User: The target is a cadherin domain of human Protocadherin-16: QAGSLDLQIDEEQPAGTLIGDISAGLPAGTAAPLMYFISAQEGSGVGTDLAIDEHSGVVRTARVLDREQRDRYRFTAVTPDGATVEVTVRVADINDHAPAF

The starting antibody Fv is: VH: QVQLVQSGAEVKKPGASVKVSCKASGYILTLYAIHWVRQAPGQGLEWMGYIDPGEGKTKYNEKFKGKATMTSDTSASTAYMELSSLRSDDTAVYYCARFQHISSNLHVYWGQGTTVTVSS VL: DIVMTQSPSTLSASVGDRVTITCKASQSIYSFLAWYQQKPGKAPKLLISDASTLKSGVPSRFSGSGSGTEFTLTISSLQPDDFATYFCQQLYNDSRTFGQGTKLEIK

Folding the sequences together gives this model.
């Protein structure tokens, strides 16, 4: 069972800002797990720039994010039952909220 | 760099209370729970419970319900554990700790421990 | 809560010996188990995460194995620095419970 979740956060938000919840990427009807096993590539910034609560699945900023330094984060969350969620967190330019054609 | 720095040793009489502090630096306190662990002289480690200031919850090991109260002050980046109605068998070293598990790699940050001695 | 049962409680051994310490969980914790070393007056030092992942800087004579409910810590050739107390800890749920500990003493 594999899911995907695409989350977005504006750059320059304070550390501790809520980004999302990994459970939103689980298949419909999946019971909330006791734990997520989080896997990310070394050097990806996930372990330093994001704070992920492995029991609740809540994702927050761990520091002020700078889109020029890194414009996205990717990680995999795996449940003990073997369900997977591929999570991408995109960092938006603070001016990207202007309407586009 | 994540650090947890605890308040100094305490000597108390039976019936008193004590409040141990755990000051966090190198991260925002509300991002991770702070766990408390007791170690009586010559004994093993006992998990006492945690406070999660970001999610606004606490959880206590049943053995310590009514004995321990865990709180935090996010503006001071500090977690607290208060022990009430102290008895001689509350004599122990009390640790705070933060755990983070990612990519099959556990990161643990321990405070240095606070010795609480209860004697008449 | 998940109960962690560690054995033996005390182990006497000589430098050069191979020793094994066992930890049993009251229910499956998959591989969410850590091993710590503790010396008197100091906070525990993490040796192994996820049952078998050796932490950076920990000597290769330490190894861990197991999954589900039964786990072992092995020291393949004891050194003088290895005489200490060892603890397992489950991290499967948010209650970070420990085994009772194993004191490793010089024979």
């Amino acid at each position: 069972q594999a899911g995907s979740l695409d989350l977005q956060i504006d750059e320059e938000q304070p550390a501790g800002t809520l980004i999302g919840d990994i459970s939103a990427g689980l298949p419909a009807g999946t019971a909330a797990p006791l734990m997520y096993f989080i896997s990310a590539q070394e050097g990806s910034g996930v372990g330093t720039d994001l704070a992920i609560d492995e029991h609740s699945g809540v994702v927050r900023t761990a520091r002020v994010l700078d889109r020029e330094q890194r414009d996205r984060y990717r990680f995999t969350a795996v449940t003990p039952d073997g369900a997977t969620v591929e999570v991408t967190v995109r960092v938006a330019d603070i001016n990207d909220h202007a309407p586009a054609f | 760099q994540v650090q947890l720095v605890q308040s100094g040793a305490e000597v108390k009489k039976p019936g008193a209370s004590v409040k141990v502090s755990c000051k966090a630096s190198g991260y925002i306190l509300t991002l991770y729970a702070i766990h408390w662990v007791r170690q009586a002289p010559g004994q093993g480690l006992e998990w006492m419970g945690y406070i999660d200031p970001g999610e606004g919850k606490t959880k206590y090991n049943e053995k310590f319900k009514g004995k321990a109260t865990m709180t935090s002050d996010t503006s001071a980046s500090t977690a607290y554990m208060e022990l009430s109605s102290l008895r001689s068998d509350d004599t122990a070293v009390y640790y705070c700790a933060r755990f983070q598990h990612i990519s099959s790699n556990l990161h643990v940050y321990w405070g240095q421990g606070t010795t609480v001695t209860v004697s008449s | 809560d998940i109960v962690m049962t560690q054995s033996p409680s005390t182990l006497s051994a000589s430098v050069g010996d191979r020793v094994t310490i066992t930890c049993k969980a009251s229910q499956s914790i998959y591989s969410f188990l850590a091993w710590y070393q503790q010396k008197p007056g100091k906070a525990p030092k993490l040796l192994i995460s996820d049952a078998s992942t050796l932490k950076s800087g920990v000597p290769s004579r330490f190894s861990g194995s197991g999954s589900g409910t039964e786990f072992t810590l092995t020291i393949s050739s004891l050194q003088p620095d290895d005489f200490a107390t060892y603890f397992c800890q489950q991290l499967y749920n948010d209650s970070r419970t420990f085994g009772q500990g194993t004191k490793l003493e010089i024979k």

How does it sit on the target?

Reply: All structures and binding changes here come from computer predictions, not laboratory measurements. H: and L: mark the antibody's heavy and light chains, target residues have no prefix, and numbering is sequential along each chain.

CDR-H3 lies against the strand carrying Phe37 and Ile38, while CDR-H1 rests on Ala15, Ala51 and Ala62. CDR-H2 puts two acidic side chains near Asp53. The light chain covers a hydrophobic patch of Leu34, Met35, Phe37 and Pro80, and also meets Glu54 and His55.

User: What does H:Tyr32Met/H:Ser103Met do?

Reply: H:Tyr32 rests on Ala51, while H:Ser103 pairs backbone to backbone with Ile38 and hydrogen-bonds to the Ala40 backbone. Predicted affinity falls sharply, and the antibody cannot be placed reliably. Methionine may be too long for the serine's site, but either substitution could be responsible.

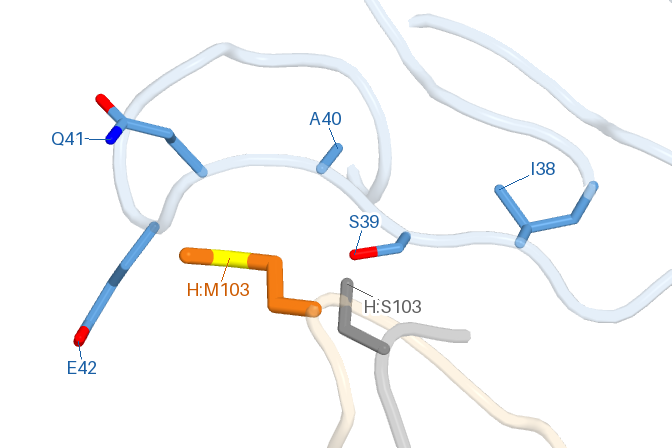
H:Ser103Met near Ile38, Ser39 and Ala40, with the old side chain gray, the new one orange and target residues blue. Throughout, dashed lines are the polar contacts of just the one model drawn; the text counts only contacts that most of the models share.

User: And H:Ile102Gly/L:Asn93Ile?

Reply: H:Ile102 sits against Ile38 and Val46, and L:Asn93 has a backbone hydrogen bond to His55. The pair is expected to hurt badly. No dependable structure emerges, though glycine presumably gives up the hydrophobic contact that isoleucine supplies.

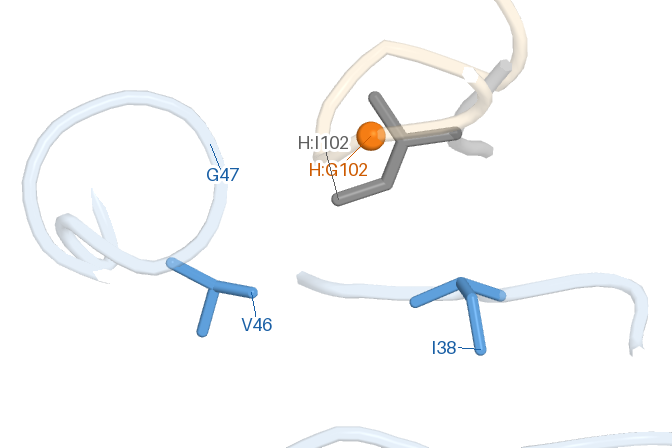
H:Ile102Gly beside Ile38, Val46 and Gly47.

User: What about H:Ile28Arg/L:Phe32Tyr?

Reply: H:Ile28 touches Ala15, and L:Phe32 lies on Met35 and Phe37. Predicted affinity is much lower. The binding arrangement is too uncertain for contacts to explain the loss.

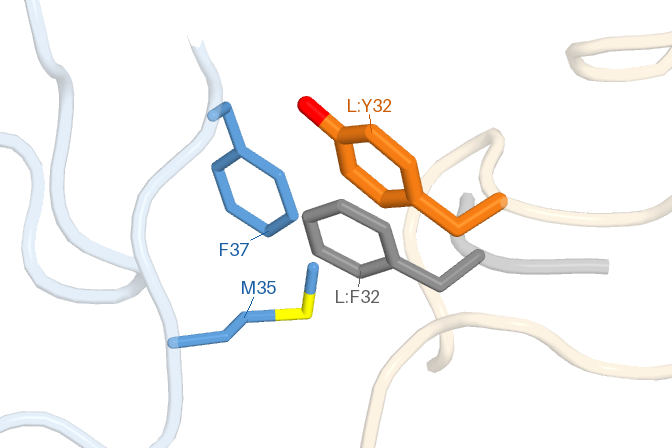
L:Phe32Tyr beside Met35 and Phe37.

User: How does H:Ile28Leu/L:Asn93Ser fare?

Reply: The original residues meet Ala15 and His55, respectively. Predicted affinity rises, and this design becomes the parent sequence. H:Leu28 keeps the Ala15 contact, while L:Ser93 only grazes His55. Elsewhere, H:Gly54 gains a backbone hydrogen bond to Arg60 and L:Tyr92 reaches Met35, so the benefit may come from a small shift in seating.

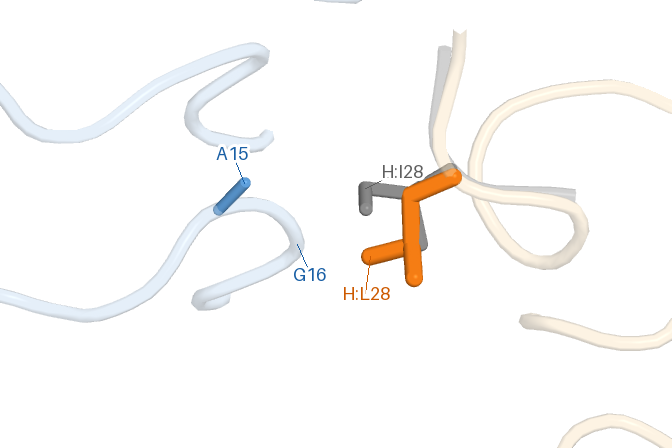
H:Ile28Leu near Ala15 and Gly16.

User: What happens with H:Ile102Phe/H:Ser103Val/L:Ser93His/L:Asp94Tyr?

Reply: H:Ile102 touches Ile38, H:Ser103 bonds to Ile38 and Ala40, and both light-chain residues lie by His55. The set is predicted to diminish binding greatly. H:Phe102 spans Ile38, Val46 and Gly47, L:His93 meets Leu34, and L:Tyr94 stays on His55. H:Val103 keeps the backbone pairing and touches Ser39, but has no hydroxyl for Ala40, which may contribute to the loss.

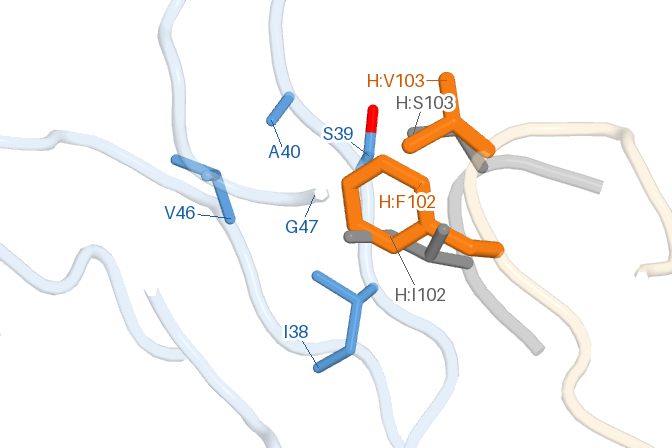
H:Ile102Phe/H:Ser103Val among Ile38, Ser39, Ala40, Val46 and Gly47.

User: And H:His107Lys/L:Phe32Tyr?

Reply: H:His107 has no consistent target contact, and L:Phe32 covers Met35 and Phe37. This pair is expected to help, and both substitutions join the parent sequence. H:Lys107 likewise finds no regular partner, and L:Tyr32 covers the same patch. H:His101 trades its Met35 contact for closer engagement with Glu54, while the H:Gly54 bond to Arg60 disappears. The source of the gain is unclear, but tyrosine's acceptability here casts suspicion on H:Ile28Arg in the earlier pairing.

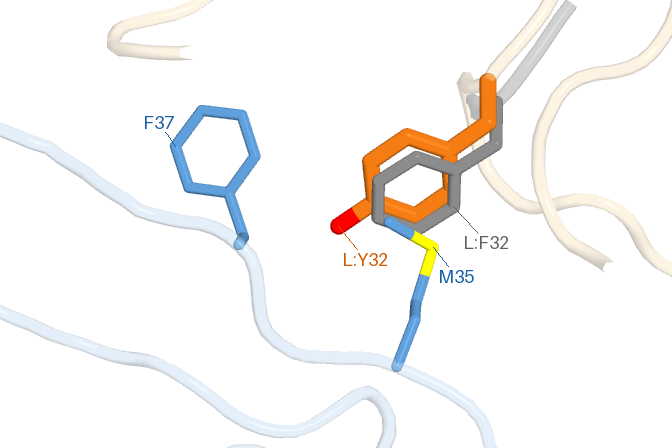
L:Phe32Tyr against Met35 and Phe37.

User: What of H:Glu55Tyr/H:Ser103Gly?

Reply: H:Glu55 sits near Asp53 and hydrogen-bonds to Ser56, while H:Ser103 engages Ile38, Ser39 and Ala40. Predicted affinity falls. The tyrosine lies on Val58 and Arg60, and glycine retains only the Ile38 pairing. The lost hydrogen bonds may outweigh any relief of charge repulsion.

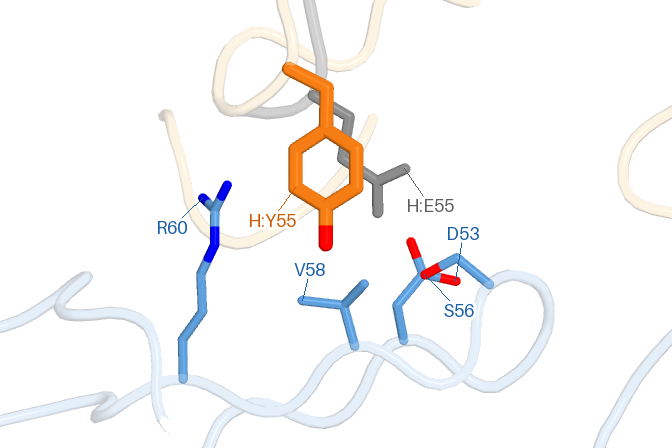
H:Glu55Tyr near Asp53, Ser56, Val58 and Arg60.

User: How about H:Tyr32Phe/H:His101Ala/H:Ile102Met/L:Tyr92Met?

Reply: The heavy-chain residues touch Ala51, Glu54 and Ile38, respectively. L:Tyr92 covers Leu34, Met35 and Pro80, with a backbone bond to His55. Predicted affinity is far lower. Much of the packing survives, but L:Met92 loses Met35 and His55, and hydrogen bonds to Glu54, Ser56, Gly47 and Ala40 vanish. This suggests a general loosening that cannot be assigned to one substitution.

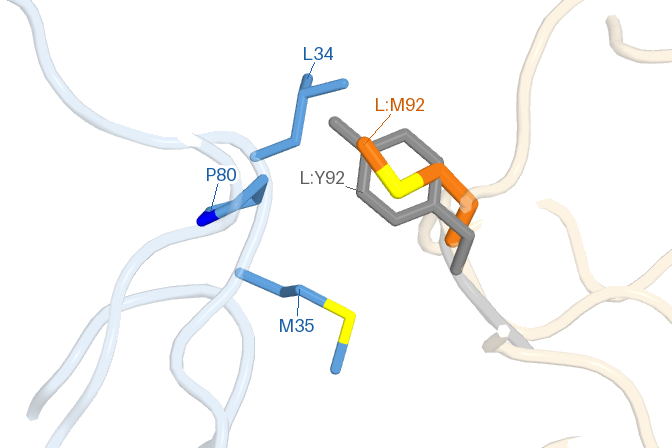
L:Tyr92Met beside Leu34, Met35 and Pro80.

User: What does H:Leu28Thr/H:Leu31Asp do?

Reply: H:Leu28 touches Ala15, and H:Leu31 nestles among Ala51, Arg60 and Ala62. The change is expected to hurt severely. H:Thr28 still meets Ala15, but H:Asp31 keeps only Ala51. A carboxylate probably pays heavily for shedding water against these alanines, even with Arg60 nearby.

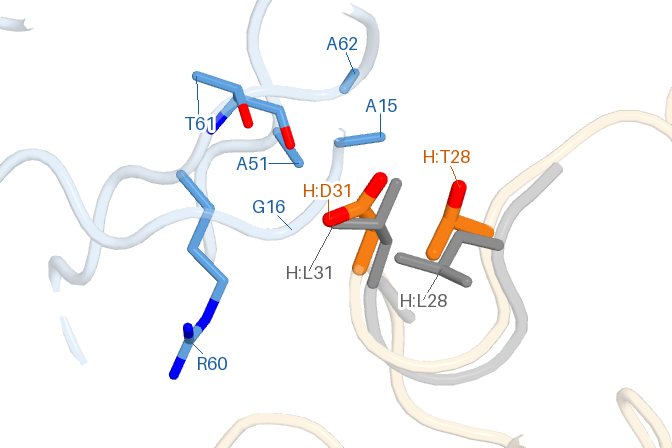
H:Leu28Thr/H:Leu31Asp with Ala15, Ala51, Arg60 and Ala62.

User: And H:Glu55Tyr/H:His101Tyr/H:Ile102Leu/L:Tyr32Phe?

Reply: H:Glu55 bonds to Ser56 and H:His101 to Glu54, while H:Ile102 touches Ile38 and L:Tyr32 covers Met35 and Phe37. This design is predicted to diminish binding. H:Leu102 and L:Phe32 preserve their contacts. H:Tyr55 rests on Val58 and H:Tyr101 on Met35 and Glu54, perhaps a poor exchange for the hydrogen bonds.

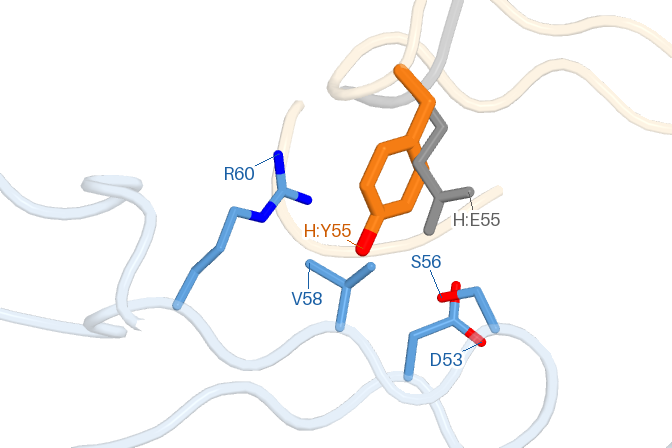
H:Glu55Tyr alongside Asp53, Ser56, Val58 and Arg60.

User: What about H:Glu55His/L:Leu91Asn?

Reply: H:Glu55 has its Ser56 bond, and L:Leu91 only brushes Met35, Glu54 and His55. Predicted affinity is lower. The histidine touches Asp53 and Val58, and L:Asn91 adds a backbone bond to His55. Losing the glutamate's bond or the leucine's nonpolar bulk could account for the decline.

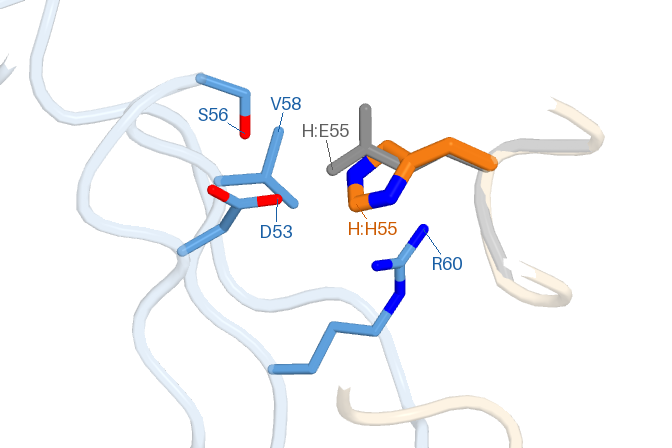
H:Glu55His near Asp53, Ser56, Val58 and Arg60.

User: How does H:Glu55Tyr/H:Gln100Thr/H:Ser104Val/L:Tyr32Trp fare?

Reply: H:Glu55 bonds to Ser56 and H:Gln100 to the Gly47 backbone. H:Ser104 has no lasting contact, and L:Tyr32 lies on Met35 and Phe37. Predicted affinity falls steeply. Tryptophan might crowd the patch and threonine might not reach Gly47, but there is no trustworthy model of the complex to support either idea.

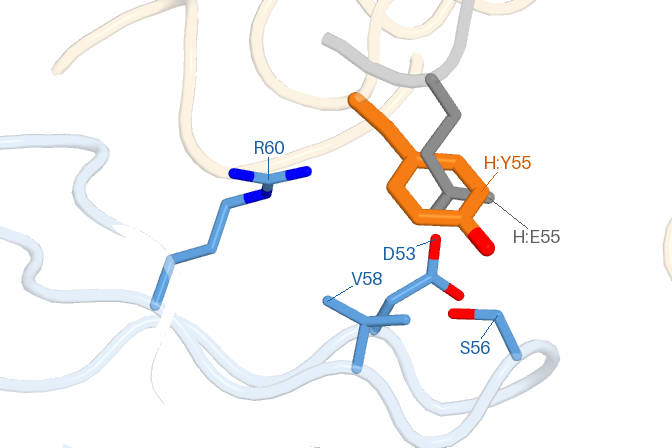
H:Glu55Tyr with Asp53, Ser56, Val58 and Arg60.

User: What happens with L:Tyr30Arg/L:Tyr32Val/L:Tyr92Phe/L:Asp94Gly?

Reply: The three tyrosines together cover Leu34, Met35, Phe37 and Pro80, and both L:Tyr92 and L:Asp94 contact His55. The set is predicted to boost binding greatly, and this design becomes the parent sequence.

L:Arg30, L:Val32 and L:Phe92 all converge on Phe37, with L:Phe92 also holding Pro80, while L:Gly94 makes only glancing contact. His55 now hydrogen-bonds to H:His35 and rests against H:Tyr50, although H:His101 loses its Glu54 bond and H:Glu55 its Ser56 bond. Smaller side chains may let both chains settle differently around Phe37 and His55, but the credit belongs to the group.

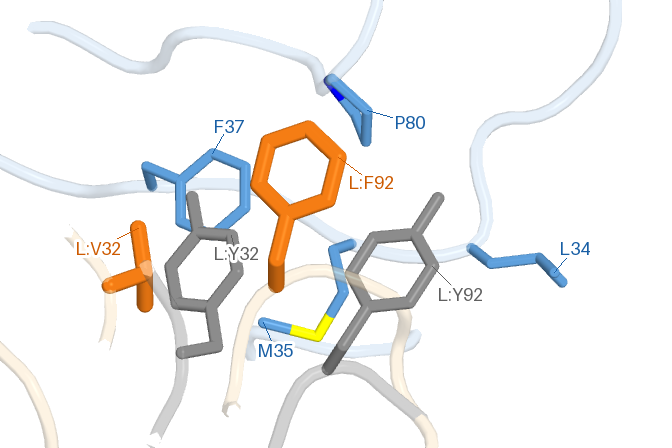
L:Tyr92Phe/L:Tyr32Val among Leu34, Met35, Phe37 and Pro80.

User: And H:Glu55Arg/H:His101Phe?

Reply: In this parent sequence, H:Glu55 remains near Asp53, touches Ser56 and Val58, and forms a salt bridge with Arg60. H:His101 just skims Ile38 and Glu54. Predicted affinity is much lower. H:Arg55 keeps only Ser56, H:Phe101 meets Met35 and Glu54, and His55 parts from H:His35 and H:Tyr50. Reversing the charge beside Arg60 is a plausible contributor.

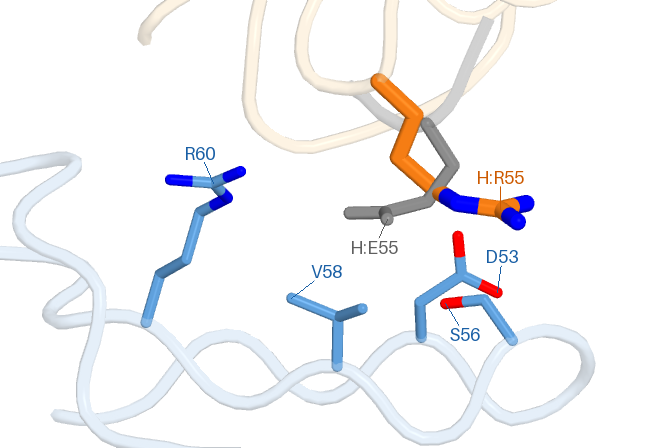
H:Glu55Arg near Asp53, Ser56, Val58 and Arg60.

User: What of H:Glu55Tyr/H:Ile102Leu/L:Ser31Lys/L:Phe92Tyr?

Reply: H:Glu55 pairs with Arg60, H:Ile102 touches Ile38 and Val46, L:Ser31 has no regular partner, and L:Phe92 lies on Phe37 and Pro80. These substitutions are expected to hurt substantially. H:Tyr55 loses the salt bridge, H:Leu102 loses Val46, and L:Lys31 adds no stable contact. L:Tyr92 regains its earlier contacts, but His55 leaves its heavy-chain partners and the L:Arg96 salt bridge to Glu54 breaks. Broader contact at one position seems unable to offset the losses elsewhere.

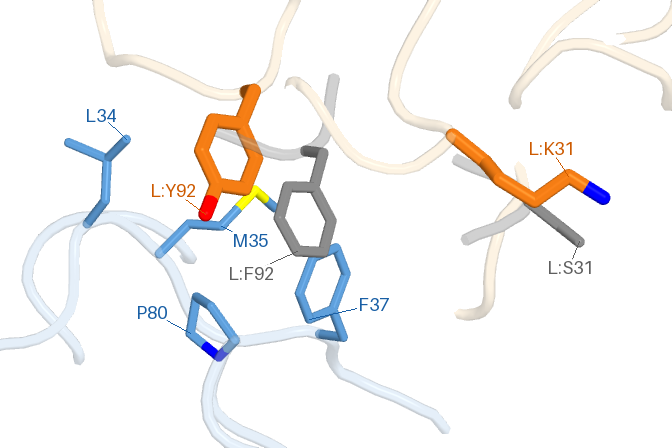
L:Phe92Tyr/L:Ser31Lys with Leu34, Met35, Phe37 and Pro80.

User: How about H:Leu28Asn/H:Asp52Ser?

Reply: H:Leu28 touches Ala15, and H:Asp52 sits near the like-charged Asp53. Predicted affinity is essentially unchanged, so the parent sequence stays. H:Asn28 hydrogen-bonds to the Ala15 backbone and H:Ser52 to Asp53. Reduced repulsion may balance lost hydrophobic contact, or both changes may matter little.

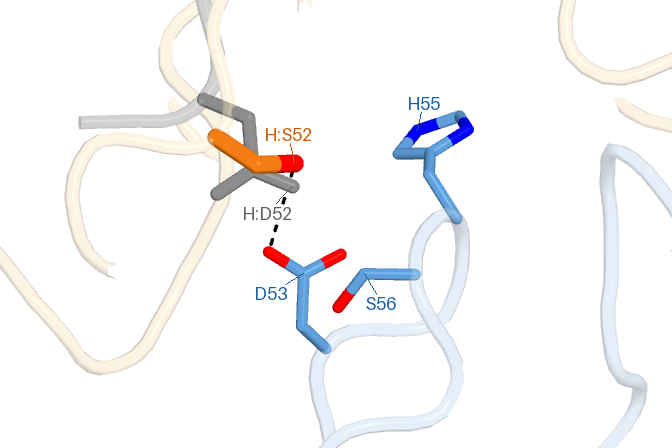
H:Asp52Ser beside Asp53, His55 and Ser56.

User: Which design is best overall?

Reply: It carries H:Ile28Leu/H:His107Lys/L:Tyr30Arg/L:Phe32Val/L:Tyr92Phe/L:Asn93Ser/L:Asp94Gly. Its predicted affinity is far higher than the starting design's, and its interface is modelled with confidence.

Its sequence is: VH: QVQLVQSGAEVKKPGASVKVSCKASGYLLTLYAIHWVRQAPGQGLEWMGYIDPGEGKTKYNEKFKGKATMTSDTSASTAYMELSSLRSDDTAVYYCARFQHISSNLKVYWGQGTTVTVSS VL: DIVMTQSPSTLSASVGDRVTITCKASQSIRSVLAWYQQKPGKAPKLLISDASTLKSGVPSRFSGSGSGTEFTLTISSLQPDDFATYFCQQLFSGSRTFGQGTKLEIK

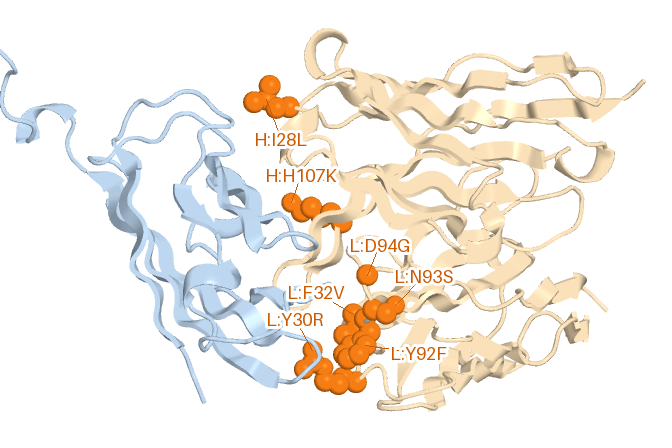
The whole final complex, with the target pale blue, the antibody pale orange and side chains that differ from the start as orange spheres.

User: What does this target want from a binder?

Reply: Because the substitutions come in groups, preferences at single positions are inferences. The predictions favor enclosing Phe37 with L:Arg30, a compact hydrophobic L:Val32 and an aromatic L:Phe92 that also covers Pro80. They favor this together with a small L:Gly94, in an arrangement where H:His35 and H:Tyr50 hold His55.

Around Ile38, they favor a branched hydrophobic H:Ile102, a small hydroxyl at H:Ser103 for the Ala40 backbone, and H:Gln100 bonding to Gly47. The Ala51 surface suits nonpolar contact from H:Leu31 and the H:Tyr32 ring. The preferred charge pairs are H:Glu55 with Arg60 and L:Arg96 with Glu54, while H:Leu28 and H:Asp52 appear more open to change.

The predictions argue against a charge at H:Leu31, removing the H:Ile102 side chain or losing the H:Ser103 hydroxyl. They also favor keeping H:Glu55 despite its closeness to Asp53, since every design that replaces it has lower predicted affinity.